Designing a nanobody against a bacterial DUF2147 domain-containing protein

This site on a bacterial DUF2147 domain-containing protein poses a problem of mixed chemistry. An acidic loop lies beside strands bearing oily, aromatic and positively charged side chains, so a binder has to cover nonpolar surface without burying charges that lack partners.

Target sequence: MSVVATMPALGAGAGNIVGKWKTIDDETGEPKSIVAIYEQNGKYFGRVESLFRTPDQDQDPVCDQCAEDDPRRNQKVRGMEIIQNMAFTGERWEGGTILDPANGKIYKCEIWLENGDLKVRGYIFFLFRTQTWYQES

Starting nanobody: QVQLVESGGGLVQAGGTLKLSCAASGSSSEIAPMAWYRQAPGKQRELVASIRQDGITDYADSVKGRFTISKDNAENTLYLRMNSLKPEDTAVYYCKAIAMRNWAPRFYWGQGTQVTVSS

Modelled complex:
Amino acid sequence: MSVVATMPALGAGAGNIVGKWKTIDDETGEPKSIVAIYEQNGKYFGRVESLFRTPDQDQDPVCDQCAEDDPRRNQKVRGMEIIQNMAFTGERWEGGTILDPANGKIYKCEIWLENGDLKVRGYIFFLFRTQTWYQES
Amino acid sequence: QVQLVESGGGLVQAGGTLKLSCAASGSSSEIAPMAWYRQAPGKQRELVASIRQDGITDYADSVKGRFTISKDNAENTLYLRMNSLKPEDTAVYYCKAIAMRNWAPRFYWGQGTQVTVSS
Repeated sequence: MSVVATMPALGAGAGNIVGKWKTIDDETGEPKSIVAIYEQNGKYFGRVESLFRTPDQDQDPVCDQCAEDDPRRNQKVRGMEIIQNMAFTGERWEGGTILDPANGKIYKCEIWLENGDLKVRGYIFFLFRTQTWYQES
Repeated sequence: QVQLVESGGGLVQAGGTLKLSCAASGSSSEIAPMAWYRQAPGKQRELVASIRQDGITDYADSVKGRFTISKDNAENTLYLRMNSLKPEDTAVYYCKAIAMRNWAPRFYWGQGTQVTVSS
């Protein structure tokens, strides 16, 4: 006799943003990076795993535009934790931030899944931009 | 790269109506907010009306109740319907857009369209 009373173990979006995601540069339309999203203590984080750089670009950039009090200032972008403290709220991951290491700006962040793609929205006040990141296989 | 092209300006008698258009090209679906500015001869460029991504509008006091800003998101076109025009509305009207690129705001201006209101 199988007695499976309930199976609410997985929400539609819980834990399924964990993995590697290919990001796209809004200006060029080309791949920009691979970001690994991981969970620690009920919060979600994202680390730049690798960068897609053309031969004429800096192959090992640092965040030299990060704020003076940001511990990521002058640290290598490869390996940097750019998504911090995202919390799942039942539909979306929110309450955390995303850093753009190219300009040193930190944005309030919302993340959700759409048809297997990762939607990543950054805010300054009421201005926002939603990027689509693609699952890296 | 976003390009903004205004049209619809011209000469009109006081009390008349004009509809300005600003076509945005080369943009993603998230070009917003957008706004209309104007600059009369010898004056500083001033905000006329704005519309946010969420559709919230705002107007300069001098045009409230006479001008209506709207946006067609499918065509990426901003409009300004100007009713009850006054000679004081004579100016070059400019379209402005703010687009986020890699979450950095970028500001774009059109070339302007002349509106002349005769008394």

All structures and binding effects described here come from a model that predicts structure, and none from a laboratory experiment. Numbering is sequential along each chain and follows no antibody scheme. Each mutant of the nanobody is built on, and compared with, the best so far, called the working design.

What happens with S28D and W103E?

Prediction: The mutant underperforms in silico. Binder Ser28 in CDR1 only grazes target Arg129, whereas Trp103 in CDR3 lies against a patch including target Ile98, Tyr107 and Val120. No reliable pose emerges. A carboxylate probably suits that largely nonpolar patch poorly, though neither mutation is isolated.

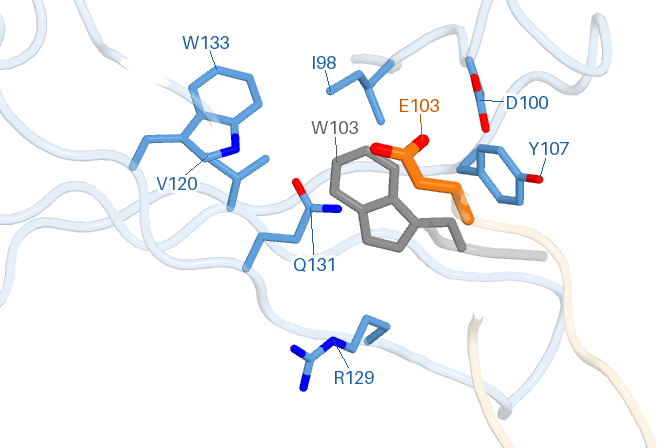
W103E overlaid on the earlier pose near target Ile98, Tyr107 and Arg129, with the old side chain gray, the new one orange and target residues blue. Only one of the repeated predictions is pictured each time, with dashes for its possible hydrogen bonds; the description keeps to bonds found in a majority of the models.

How do M100E and W103Y fare?

Prediction: This pair underperforms in silico, with an uncertain pose. Binder Met100 in CDR3 rests on target Ile124, Leu127 and Phe128, oily surroundings for a glutamate. Tyrosine also replaces the broad ring at 103, so either mutation could be responsible.

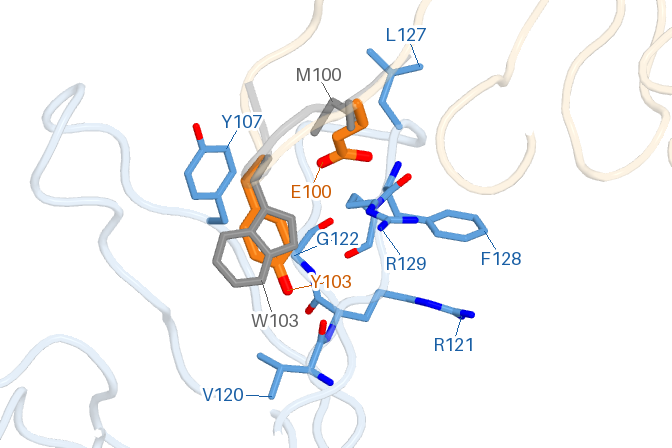
M100E and W103Y overlaid on the earlier pose near target Tyr107, Leu127 and Phe128.

What follows from S28V and Q53N?

Prediction: The mutant outperforms the start in silico and becomes the working design. Binder Val28 makes no lasting contact, and the shorter Asn53 in CDR2 gives up glutamine's hydrogen bond to the target Phe128 backbone. Binder Ser29 gains a hydrogen bond to target Arg129 while Trp103 loses one, so the contacts do not clearly explain the gain.

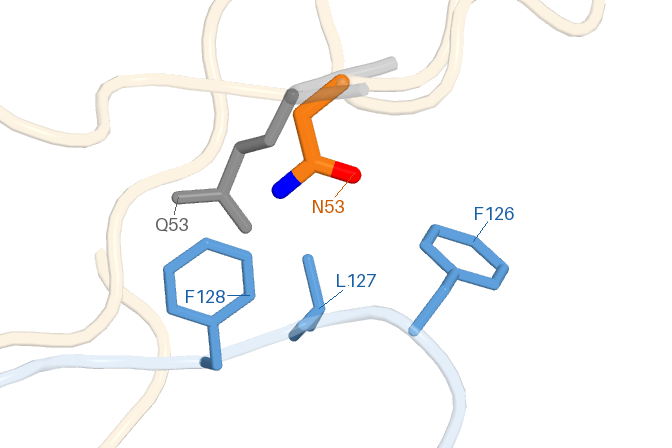
Q53N beside target Phe126, Leu127 and Phe128.

What do E30L and W103F do together?

Prediction: They underperform badly in silico. Binder Glu30 in CDR1 forms a salt bridge with target Arg129 and hydrogen bonds with Thr130, which leucine's side chain cannot supply. Phenylalanine offers a smaller ring at 103. Without a dependable pose, the cause stays open.

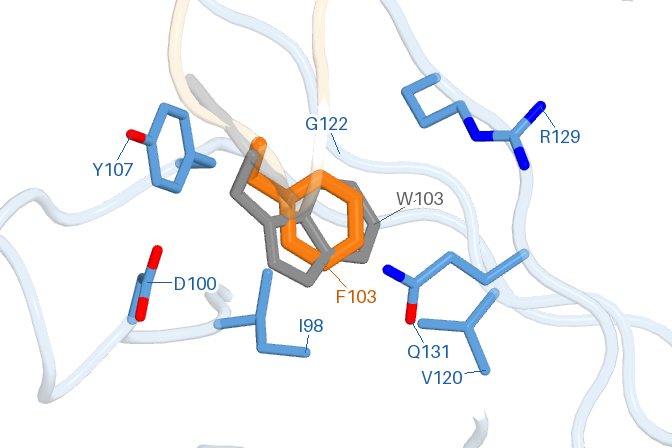
W103F among target Ile98, Tyr107 and Arg129.

How does E30L fare with P105I?

Prediction: In silico, this mutant underperforms by a wide margin and cannot be placed confidently. Besides removing the Glu30 charge, it replaces binder Pro105 in CDR3. That proline has no steady contact with the target, but may help shape the loop.

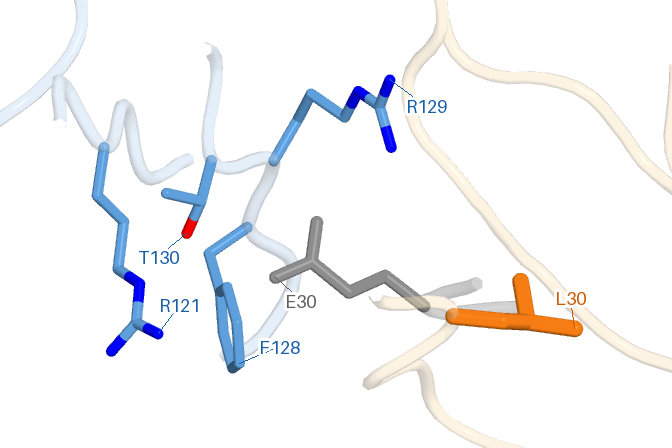
E30L near target Phe128, Arg129 and Thr130.

What comes of M100Y and W103Y?

Prediction: The pair greatly underperforms in silico. Binder Met100 and Trp103 both touch target Tyr107. Two rigid, hydroxyl-bearing rings may fit there less well, but the new pose is too uncertain to tell.

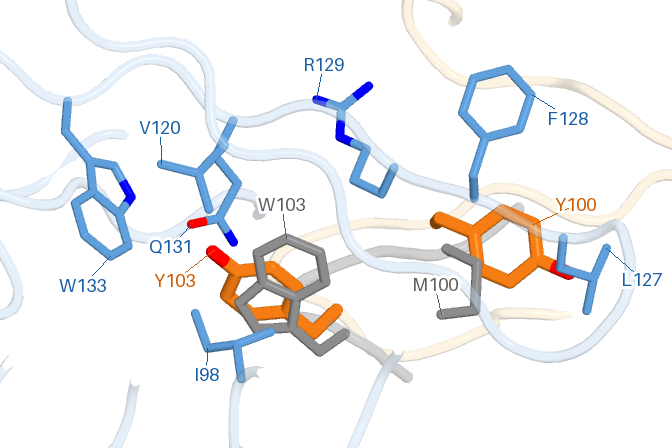
M100Y and W103Y overlaid on the earlier pose near target Val120, Leu127 and Arg129.

What is the effect of I98N and R101N?

Prediction: These CDR3 mutations underperform heavily in silico, leaving no trustworthy pose. Binder Ile98 rests on target Leu127, and binder Arg101 lies against target Asp26 and Glu27. Asparagine removes nonpolar surface from the first and charge from the second, and either loss might matter.

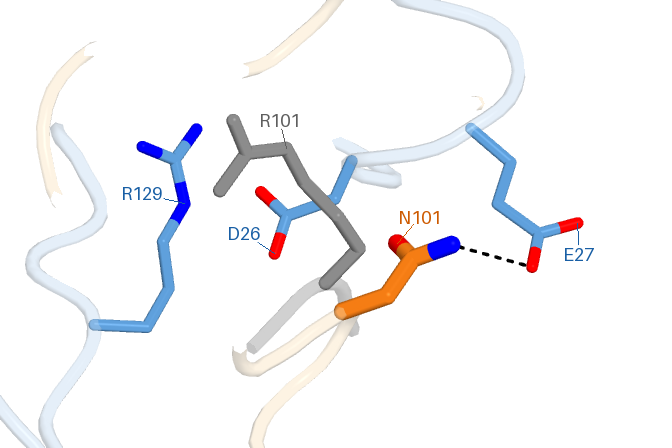
R101N beside target Asp26, Glu27 and Arg129.

Where do E30T and W103I lead?

Prediction: The result underperforms sharply in silico, with its placement unresolved. Threonine cannot keep the salt bridge to target Arg129, and isoleucine offers no flat ring to the patch around target Tyr107. Their effects cannot be separated.

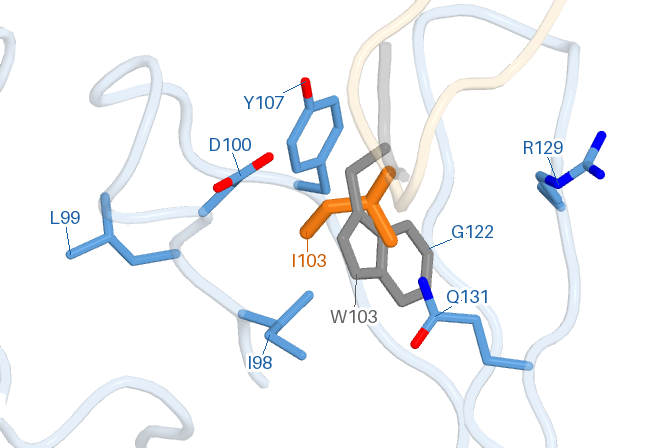
W103I among target Ile98, Tyr107 and Gln131.

What about E30R with N102A?

Prediction: This mutant underperforms severely in silico and has no credible pose. Arginine may repel target Arg129. Alanine removes the amide through which binder Asn102 in CDR3 hydrogen-bonds to target Asp25, possibly loosening its hold on the acidic loop.

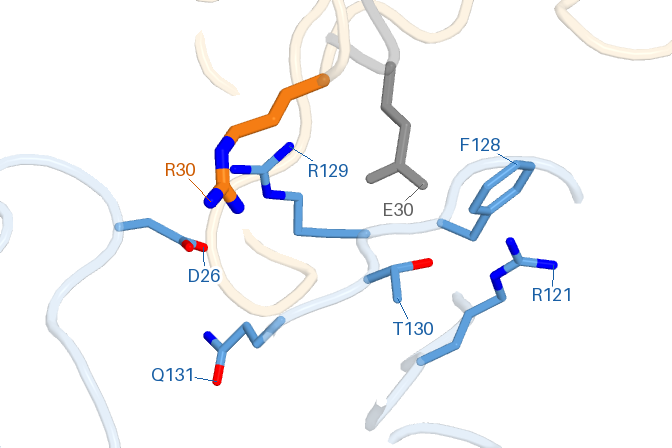
E30R overlaid on the earlier pose near target Asp26, Arg129 and Thr130.

How does a mutant with N53M and N102D compare?

Prediction: It underperforms by a large margin in silico. Binder Asn53 only brushes target Phe128, whereas Asn102 bonds to target Asp25 and Asp26. Repulsion from an added aspartate is plausible, although no reliable pose confirms it.

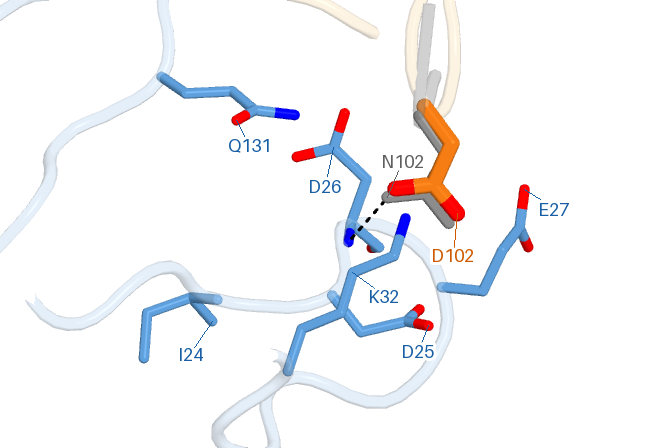
N102D beside target Asp25, Asp26 and Glu27.

What happens when E30L accompanies M100R?

Prediction: The combination strongly underperforms in silico, and its pose is doubtful. It loses the salt bridge to target Arg129 and puts a charge where methionine meets target Ile124, Leu127 and Phe128, probably a poor match.

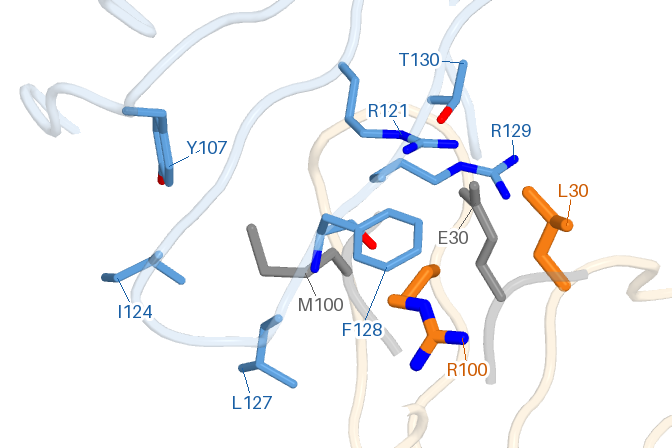
E30L and M100R overlaid on the earlier pose near target Ile124, Leu127 and Arg129.

What happens with E30L and P33L?

Prediction: The mutant outperforms the working design in silico, and both CDR1 mutations carry forward. Binder Leu30 trades glutamate's polar bonds for packing against target Asp26 and Arg129. Leu33 keeps proline's contact with target Leu127 but not Phe126. Elsewhere, binder Arg101 gains a salt bridge to target Glu27, and binder Asn102 a hydrogen bond to target Gln131. The Glu30 salt bridge is therefore dispensable here, and the fate of E30L seems to depend on its partner mutation.

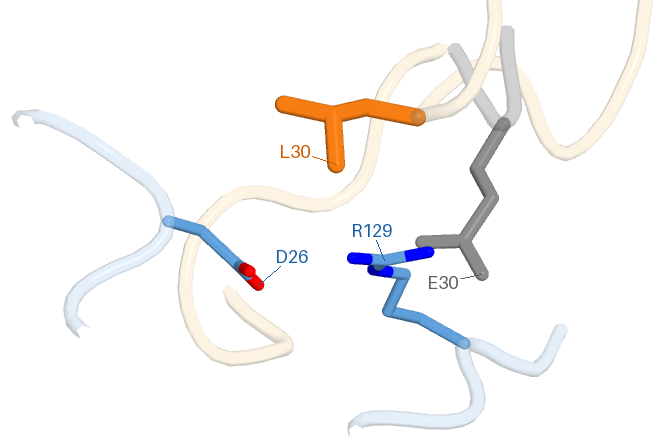
E30L near target Asp26 and Arg129, with the old binder overlaid on the new pose.

How do N53E and N102K fare?

Prediction: In silico they underperform drastically, with no settled pose. In the working design, binder Asn53 now hydrogen-bonds to the target Phe128 backbone, and Asn102 to target Asp25, Asp26 and Gln131. Lysine complements the loop's charge but may be too long to reproduce those bonds. Glu53 could also contribute.

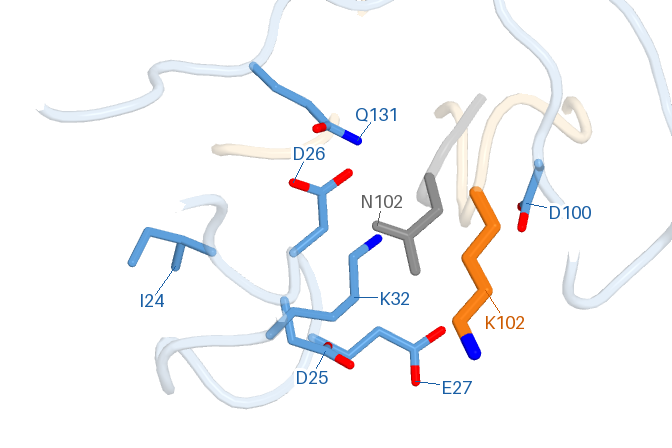
N102K near target Asp25, Asp26 and Gln131.

What do R101P and W103F bring?

Prediction: This pair outperforms the working design by a wide margin in silico and replaces it. Binder Pro101 still touches target Glu27, without the salt bridge. Phe103 retains target Ile98, Tyr107, Gly122, Arg129 and Gln131, but loses Val120 and a hydrogen bond to the Arg129 backbone. These losses do not explain the gain; proline may stiffen CDR3 in a useful shape.

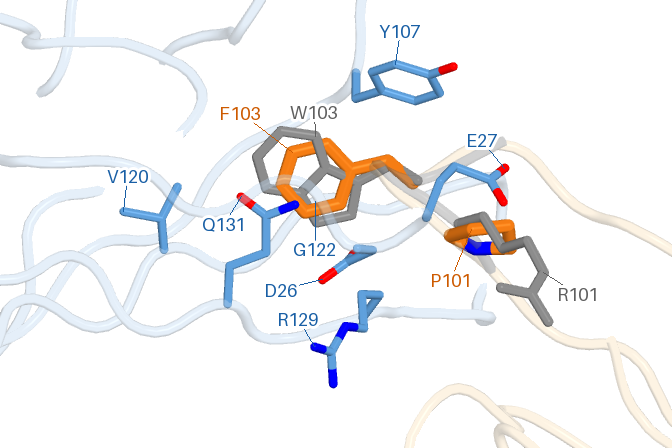
R101P and W103F near target Glu27, Tyr107 and Arg129.

What results from F103W and R106E?

Prediction: The mutant greatly underperforms in silico. Tryptophan recovers the target Val120 contact and the Arg129 backbone bond. Meanwhile, binder Arg106 in CDR3, which forms a salt bridge with target Glu27, gives way to a glutamate close to that same acid. Repulsion seems the likelier cause, since earlier working designs accommodate tryptophan.

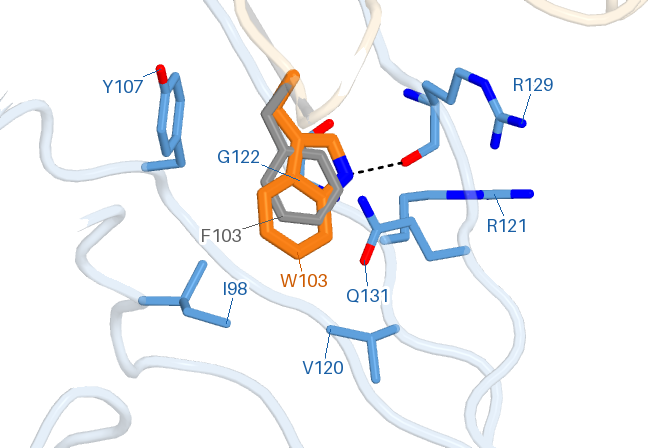
F103W among target Tyr107, Val120 and Arg129.

How do A32Q and F103I compare?

Prediction: They underperform heavily in silico. Binder position 32 in CDR1 shifts from target Leu127 to Phe128, and Ile103 loses phenylalanine's contact with target Ile98. Binder Ser29 and Asn53 also lose hydrogen bonds to the target. Crowding by glutamine, the missing ring, or both may be responsible.

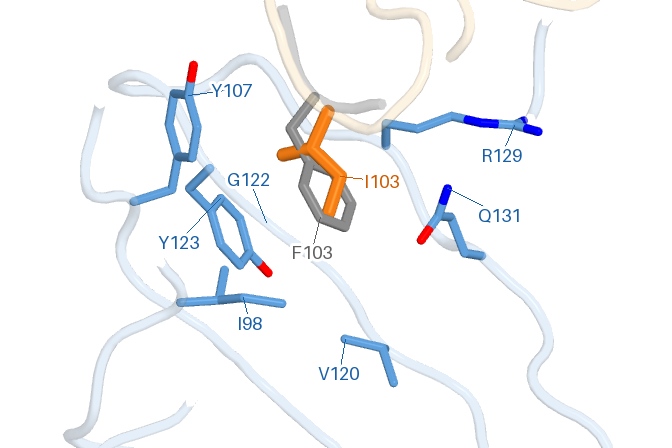
F103I among target Ile98, Tyr107 and Arg129.

The best design overall carries S28V, E30L, P33L, Q53N, R101P and W103F. It far outperforms the start in silico, with a confidently predicted interface.

Final sequence: QVQLVESGGGLVQAGGTLKLSCAASGSVSLIALMAWYRQAPGKQRELVASIRNDGITDYADSVKGRFTISKDNAENTLYLRMNSLKPEDTAVYYCKAIAMPNFAPRFYWGQGTQVTVSS

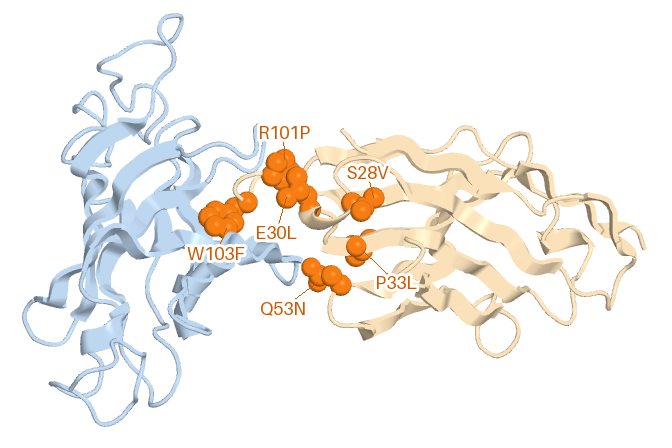
The final complex, with the target pale blue, the binder pale orange and side chains that differ from the start as orange spheres.

The predictions favor an interface carried largely by CDR3. They prefer an aromatic ring at binder position 103 against the target Tyr107 patch, best as phenylalanine paired with Pro101, and a flexible nonpolar Met100 over target Ile124, Leu127 and Phe128. At the acidic loop, they favor the binder's neutral, hydrogen-bonding Asn102 and a positive Arg106 facing target Glu27. Around this core, binder Ala32, Leu33 and Ile98 cover target Leu127, binder Asn53 bonds to the target Phe128 backbone, and binder Leu30, favored in company with Leu33, lies against target Arg129.

Because every mutant carries two mutations, the cautions are inferences. The predictions argue against charge at binder positions 100 and 102, acid at 103 or 106, and tyrosine or isoleucine at 103.